The target is the bacterial nitrite reductase (NAD(P)H) small subunit.

Target sequence: MSWTPVCAYAAIPPERGVCALVGDRQVALFRTYEGHVHALDNLDPFSGAYVLSRGIVGTRKGEPTVASPLHKQVFSLVSGTCLDEEAVQVPVYAVRVAGGRVEVSV

Starting antibody Fv, numbered sequentially along each chain: VH: QVQLQQSGPRLVRPSQTLSLTCAISGDSSETSVRMWSWIRQSPSRGLEWLGRTFPQDPGTNYYAVSVKSRITVNPDTSRNQFTLQLNSVTPEDTALYYCARTEIINDSGNGFQYWGQGTLVTVSS VL: QSALTQPASVSGSPGQSITISCTGTSSDIGRYNYVSWYQQHPDKAPKVLLYDISKRASGVSSRFSGSKSGNTASLTISGLQAEDQADYHCSSLSSDNSVVFGGGTKLTVL

Computed backbone of the complex, before any changes:
Amino acid sequence: MSWTPVCAYAAIPPERGVCALVGDRQVALFRTYEGHVHALDNLDPFSGAYVLSRGIVGTRKGEPTVASPLHKQVFSLVSGTCLDEEAVQVPVYAVRVAGGRVEVSV
Amino acid sequence: QVQLQQSGPRLVRPSQTLSLTCAISGDSSETSVRMWSWIRQSPSRGLEWLGRTFPQDPGTNYYAVSVKSRITVNPDTSRNQFTLQLNSVTPEDTALYYCARTEIINDSGNGFQYWGQGTLVTVSS
Amino acid sequence: QSALTQPASVSGSPGQSITISCTGTSSDIGRYNYVSWYQQHPDKAPKVLLYDISKRASGVSSRFSGSKSGNTASLTISGLQAEDQADYHCSSLSSDNSVVFGGGTKLTVL
């Protein structure tokens, strides 16, 4: 398992997302108010557009979520599962913070 | 092992500023998000979270609404310390003050895993 | 005037199970899974038992378990032992970006 440094932890505002290229994957990174960082694939499977990093971070049924900016489907930041249609899932990537930097493993 | 050692005065006069320092020693996980908090405890109000800072993002601070106008939490990452300043204190600020540290490893939260020894601060004339 | 409501006291005999409730609102316990429980012995700092509703902190006995339903979180202690006699506190993230605590519960082991 290899870890790719992506950005400073401070570069991800709370309740916001950023996008990073890790290898050949676009990774959406999100930071919650509680300080957790989550990594999903940036591809919105409903629209086919790479836009999830621009989504609205929220909470549904206790889970941290992101709502797609285009079609408004809601995805769990933990599992990648669409909470509006459970058969649909976005890839989740491992993420950690080391030395104040966010690292991702795809 | 992580240890939090508190220092500061135990008696403060009304209208003055309460100032406490928390020094953090020992090593922790290399791969964690860290938060530094102040919490106080009194018989009448129990545990009360006051505010927090992120030493990895010191520009981001959150404060409890009840003290927001009077509180500052300042990290000093070069000394691995952080301070509480609470302005314009009254006898109702008399409490046992704790510093605490949170580490988030992966997407797991550990709450307030590390606590200082506590400092009983009396606000009295 | 705690943001989260806990019973003031609970008691049980060695070997029994007890449950301590922690009731909040849709803005805290009902909204987030960031619920923690702390044990505090006299003259000691609190010690984390559970976080994220039900996850045990390192070194914490499996006798401690947690759950949540709606706006109420619960700590269950099975197989009560004398050393479990302590104060117990719950906490949650709140929608105003603060952390709120319960008023605390004194557990007496008879």

All structures here are modeled, and the effects on binding are estimates that no experiment has tested.

## Design 1: light-chain 34

Light-chain Tyr34 rests against target Glu34 and His36. If p.Tyr34Thr is made, does binding suffer?

Yes, predicted binding suffers badly, and the starting antibody remains the baseline. The variant cannot be placed reliably on the target, probably because threonine is too short to replace the ring's contacts.

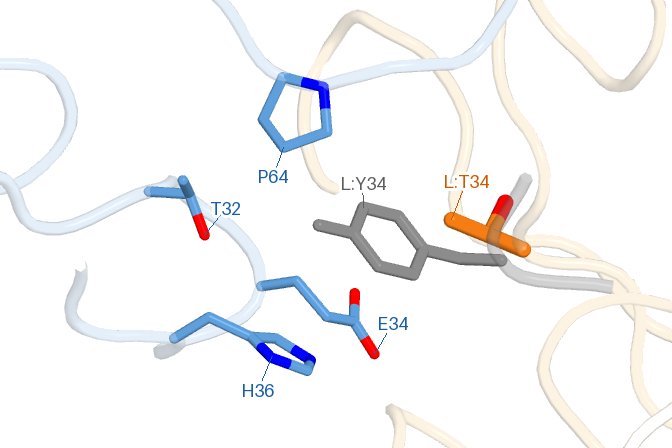
Light-chain p.Tyr34Thr overlaid on the baseline pose, with the old side chain gray, the new one orange, and target residues including Glu34 and His36 blue. These views use one predicted model apiece and draw its polar contacts as dashes; the text goes by what most predictions agree on, which may be fewer bonds.

## Design 2: heavy-chain 107

Heavy-chain Asp107 grazes target His36, His38 and Val78. Is p.Asp107Tyr affinity-enhancing, affinity-reducing or neutral?

It is predicted to be neutral and is not carried forward. Tyrosine lies against all three residues and target Pro64, while heavy-chain Phe54 meets target Gly35. The contacts do not explain why this brings no gain.

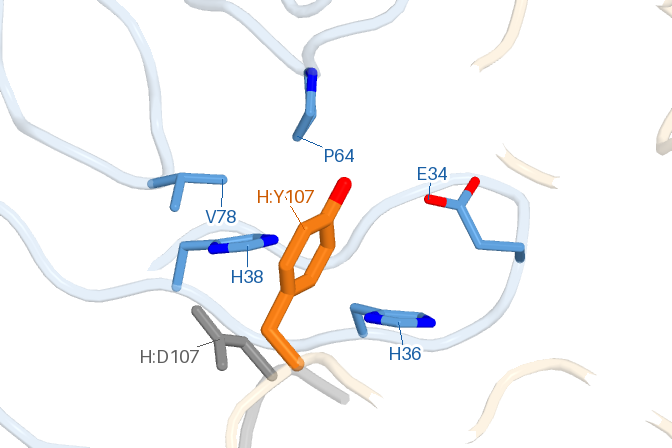
Heavy-chain p.Asp107Tyr beside target His36, His38, Pro64 and Val78.

## Design 3: heavy-chain 107, light-chain 34

Does pairing heavy-chain p.Asp107Glu with light-chain p.Tyr34Trp affect binding? The aspartate skims target His36, His38 and Val78, and the tyrosine covers target Glu34 and His36.

It seems to: modeled binding weakens sharply, so the baseline stands. No dependable complex emerges. Tryptophan may be too bulky for the tyrosine's place, but neither swap is tested alone.

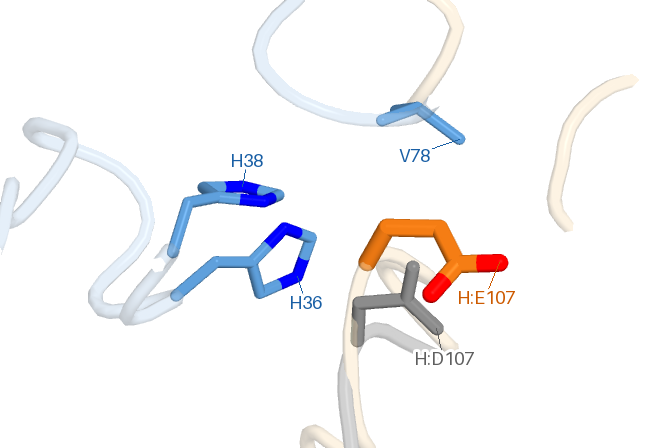
Heavy-chain p.Asp107Glu near target His36, His38 and Val78.

## Design 4: heavy-chain 104

Heavy-chain Ile104 leans on target His36. Does p.Ile104Leu undermine what the baseline does well?

No, it keeps pace in the predictions, though isoleucine stays. Leucine touches target Gly35 as well as His36, suggesting that either similarly sized hydrophobic side chain fits.

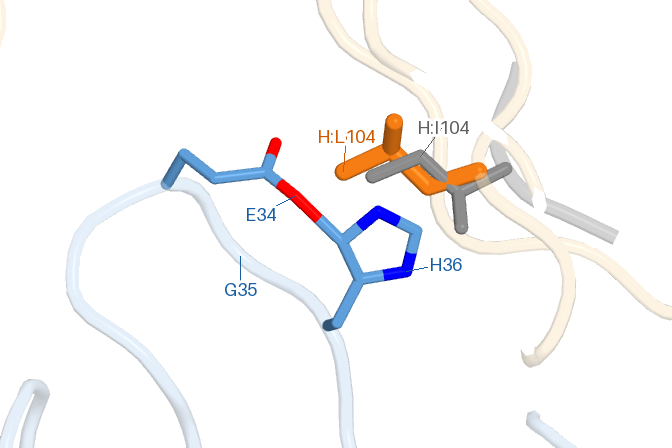
Heavy-chain p.Ile104Leu with target Glu34, Gly35 and His36.

## Design 5: heavy-chain 56, light-chain 34

Heavy-chain Gln56 brushes target Tyr9, Ala10, Val97 and Gly100, while light-chain Tyr34 sits on target Glu34 and His36. Do p.Gln56Arg and p.Tyr34Val together make the binder less effective?

Yes, it is expected to be far less effective, and both are dropped. Its placement becomes uncertain. Losing the ring could be enough, as with threonine, so the arginine's effect is unknown.

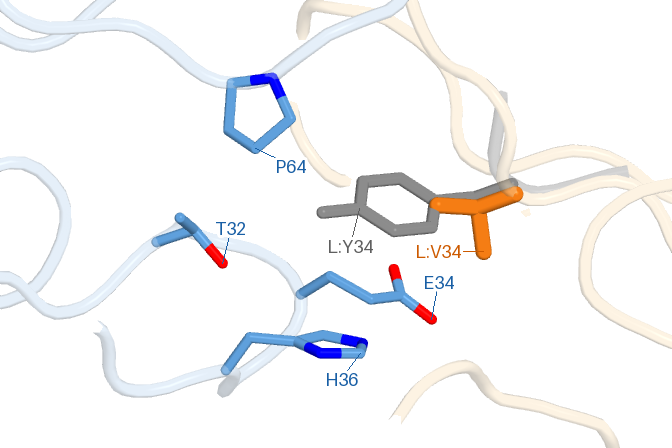
Light-chain p.Tyr34Val overlaid on the baseline pose near target Glu34 and His36.

## Design 6: light-chain 97

Light-chain Asn97, in CDR-L3, lies against target Tyr33. Is p.Asn97Arg one to keep or toss?

Keep: predicted binding improves greatly, making this the baseline. Arginine preserves the contact and adds a hydrogen bond to target Tyr33, plausibly through its longer reach. Heavy-chain Phe54 and Asp57 also settle against target Gly35 and Arg31, respectively, which may contribute.

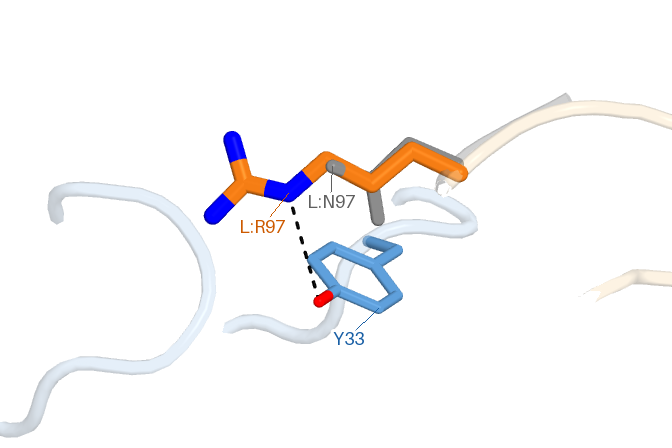
Light-chain p.Asn97Arg beside target Tyr33.

## Design 7: heavy-chain 57

Heavy-chain Asp57 contacts target Tyr9 and Ala10 and forms a salt bridge with target Arg31. Would binding suffer with p.Asp57Asn?

Yes, computed binding falls steeply, so aspartate stays. No trustworthy bound arrangement is found. Asparagine has nearly the same shape without the charge, which points to the salt bridge as the important feature.

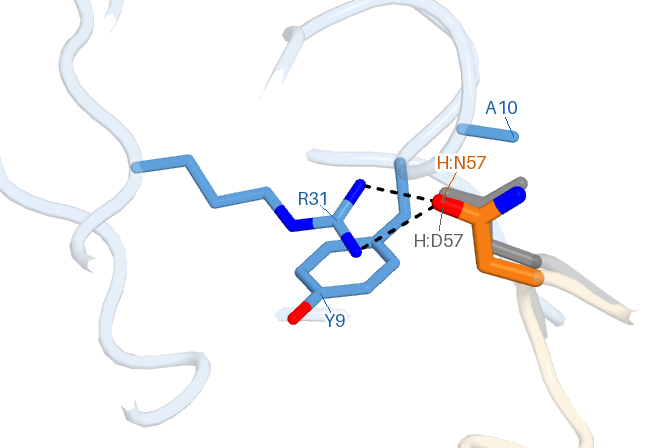
Heavy-chain p.Asp57Asn with target Tyr9, Ala10 and Arg31.

## Design 8: heavy-chain 31

Heavy-chain Thr31 lightly touches target Arg96, Val97 and Ala98. Does p.Thr31Ile enhance affinity, reduce it or leave it alone?

It greatly reduces predicted affinity and is discarded. The complex is too uncertain to inspect, and such faint contacts hardly explain the loss. Perhaps CDR-H1 needs threonine's hydroxyl or smaller size.

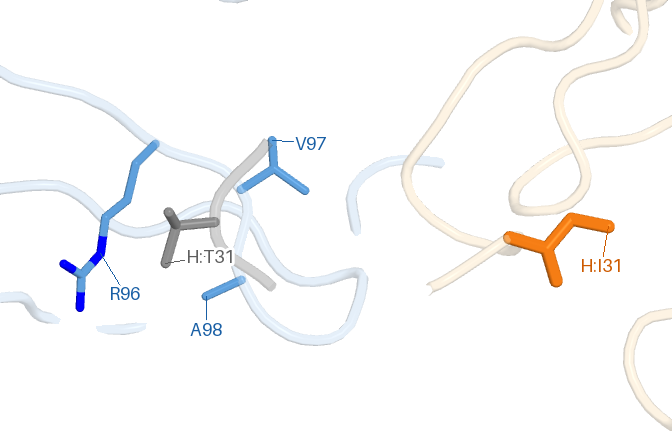
Heavy-chain p.Thr31Ile overlaid on the baseline pose by target Arg96, Val97 and Ala98.

## Design 9: heavy-chain 30

Heavy-chain Glu30 shares a backbone hydrogen bond with target Gly99. Does p.Glu30Val affect binding?

It appears to: modeled binding is much weaker, and the baseline is unchanged. The variant has no convincing fit. Valine, hydrophobic and branched close to the backbone, may disfavor the loop shape behind that bond.

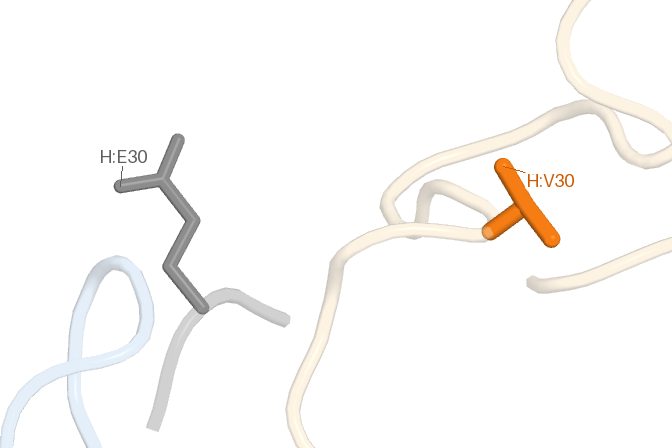
Heavy-chain p.Glu30Val overlaid on the baseline pose, with no target residue close enough to draw.

## Design 10: heavy-chain 106, light-chain 97

Heavy-chain Asn106 just reaches target Val95, and light-chain Arg97 rests on and hydrogen-bonds to target Tyr33. Do p.Asn106Leu and p.Arg97Lys together undermine the baseline?

Yes, predicted binding worsens, and neither is kept. Leucine finds no lasting contact, while lysine stays against target Tyr33 without the hydrogen bond. Positive charge alone may be insufficient, although the leucine could share the blame.

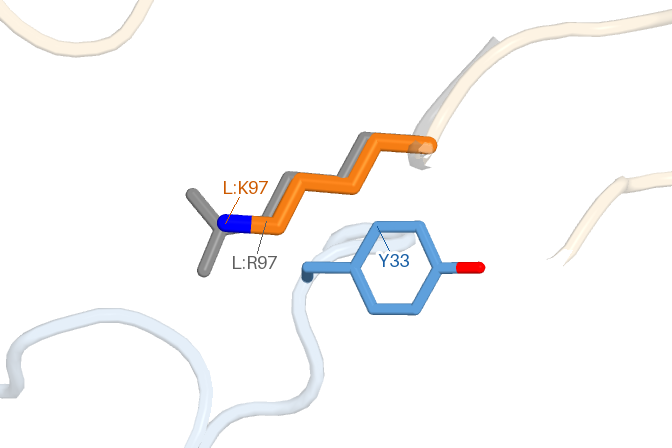
Light-chain p.Arg97Lys beside target Tyr33.

## Design 11: heavy-chain 57, light-chain 97

Heavy-chain Asp57 pairs with target Arg31, and light-chain Arg97 bonds to target Tyr33. Does combining p.Asp57Gly and p.Arg97Phe render the binder less effective?

Yes, far less effective by prediction, so both are set aside. No reliable complex results. The new side chains can supply neither the salt bridge nor the hydrogen bond, and design 7 suggests that losing the aspartate could suffice.

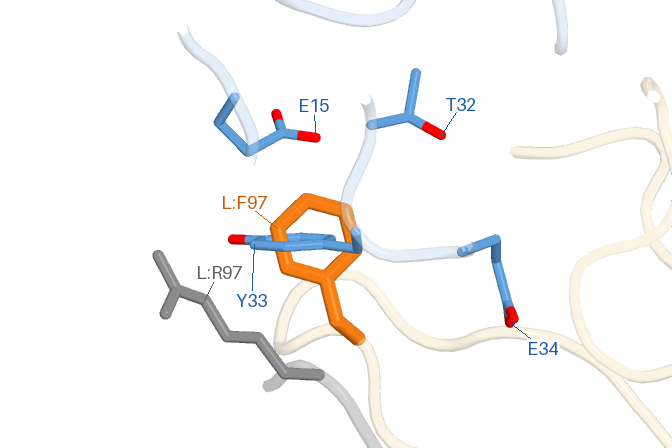
Light-chain p.Arg97Phe overlaid on the baseline pose near target Glu15 and Tyr33.

## Design 12: light-chain 32

Light-chain Tyr32 presses against target Thr59. Should p.Tyr32Gly be kept or tossed?

Tossed: expected binding is much worse. How the variant would sit is unclear. Glycine removes the ring's contact surface and may also loosen CDR-L1.

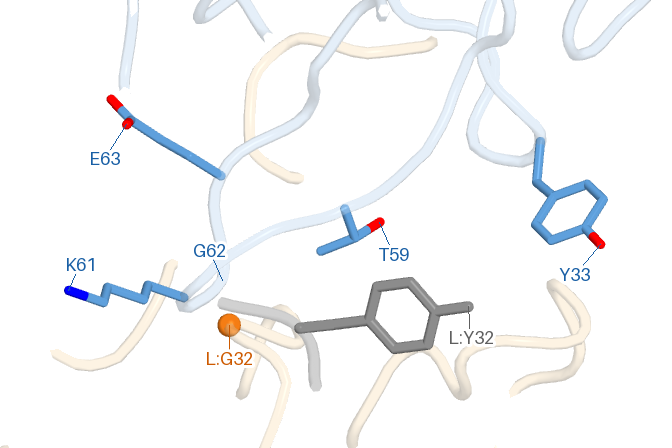
Light-chain p.Tyr32Gly overlaid on the baseline pose near target Tyr33, Thr59 and Gly62.

## Design 13: heavy-chain 32

Heavy-chain Ser32 hydrogen-bonds to target Val97, backbone to backbone. If p.Ser32Leu is made, does binding suffer?

Yes, computed binding suffers severely, and serine stays. The antibody finds no clear seat on the target. Backbone pairing requires a close approach, which leucine's bulk probably obstructs.

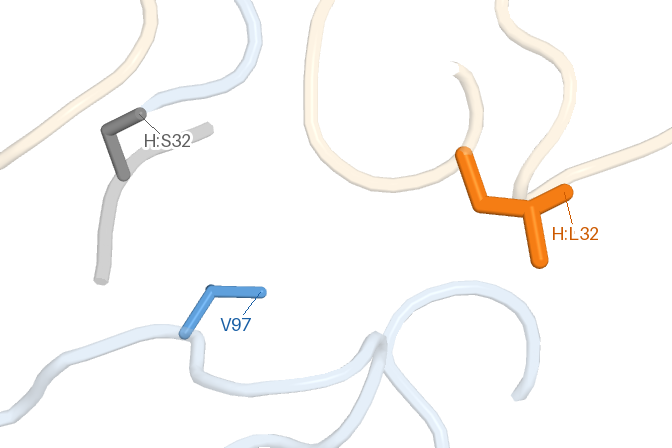
Heavy-chain p.Ser32Leu overlaid on the baseline pose beside target Val97.

## Design 14: light-chain 93

Light-chain Leu93 sits against target Glu34. Does p.Leu93His count as affinity-enhancing, affinity-reducing or neutral?

It is predicted to enhance affinity and joins the baseline. Histidine keeps the contact, although light-chain Tyr32 loses its hold on target Thr59. A polar ring may suit the acidic neighbor better than leucine does, but no new bond appears to confirm this.

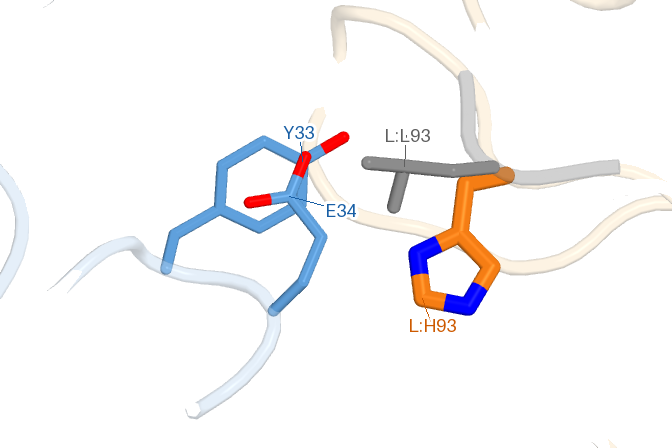
Light-chain p.Leu93His with target Tyr33 and Glu34.

## Design 15: heavy-chain 30, light-chain 31

Heavy-chain Glu30 and light-chain Arg31 make backbone hydrogen bonds with target Gly99 and Gly62, respectively. Do p.Glu30Ser and p.Arg31Gly together affect binding?

They seem to: modeled binding improves, and both are kept. Serine retains the bond to target Gly99, while glycine's backbone bonds to target Thr59. Light-chain Tyr32 now meets target Glu34 and Thr59. Glycine may let CDR-L1 settle closer, but neither swap can be credited separately.

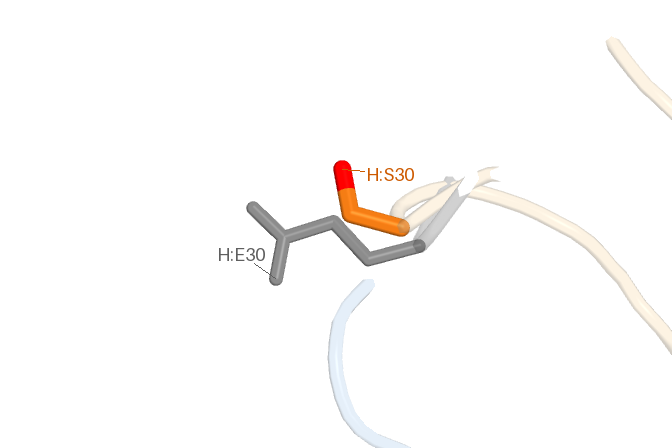
Heavy-chain p.Glu30Ser, with no target residue near enough to show.

## The resulting antibody

Which design comes out best?

Design 15 does, with far better predicted binding than the start. It carries heavy-chain p.Glu30Ser and light-chain p.Arg31Gly, p.Leu93His and p.Asn97Arg.

Final sequence: VH: QVQLQQSGPRLVRPSQTLSLTCAISGDSSSTSVRMWSWIRQSPSRGLEWLGRTFPQDPGTNYYAVSVKSRITVNPDTSRNQFTLQLNSVTPEDTALYYCARTEIINDSGNGFQYWGQGTLVTVSS VL: QSALTQPASVSGSPGQSITISCTGTSSDIGGYNYVSWYQQHPDKAPKVLLYDISKRASGVSSRFSGSKSGNTASLTISGLQAEDQADYHCSSHSSDRSVVFGGGTKLTVL

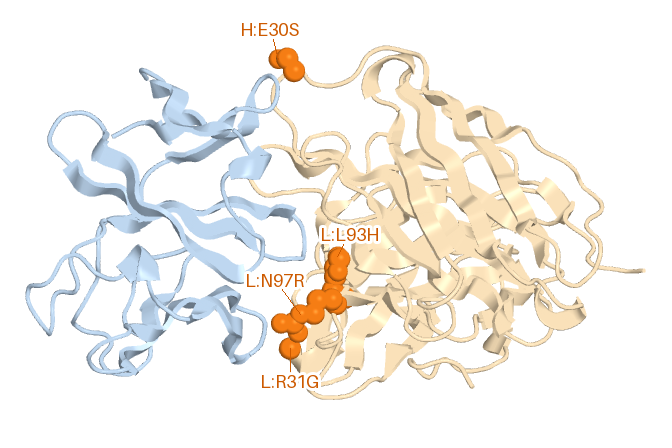
The final complex, with the target pale blue, the binder pale orange and side chains that differ from the start as orange spheres.

What does this target want from a binder?

On the heavy chain, the predictions favor a negative charge at 57, facing target Arg31, and isoleucine or leucine at 104, against target His36. They also favor polar residues at 30 to 32, ending as serine, threonine and serine, where the backbone pairs with target Val97 and Gly99.

On the light chain, they favor tyrosines at 32 and 34, covering target Glu34, His36 and Thr59, and histidine at 93 beside target Glu34. Arginine is preferred at 97. In the confidently modeled final complex it still lies on target Tyr33, with a salt bridge to target Glu15 replacing its earlier hydrogen bond. Glycine at light-chain 31 is supported only alongside heavy-chain Ser30.

The predictions argue against shrinking those tyrosines, neutralizing heavy-chain Asp57, or putting branched hydrophobic residues at heavy-chain 30 to 32. Extra contact alone, as at heavy-chain 107, need not improve predicted binding.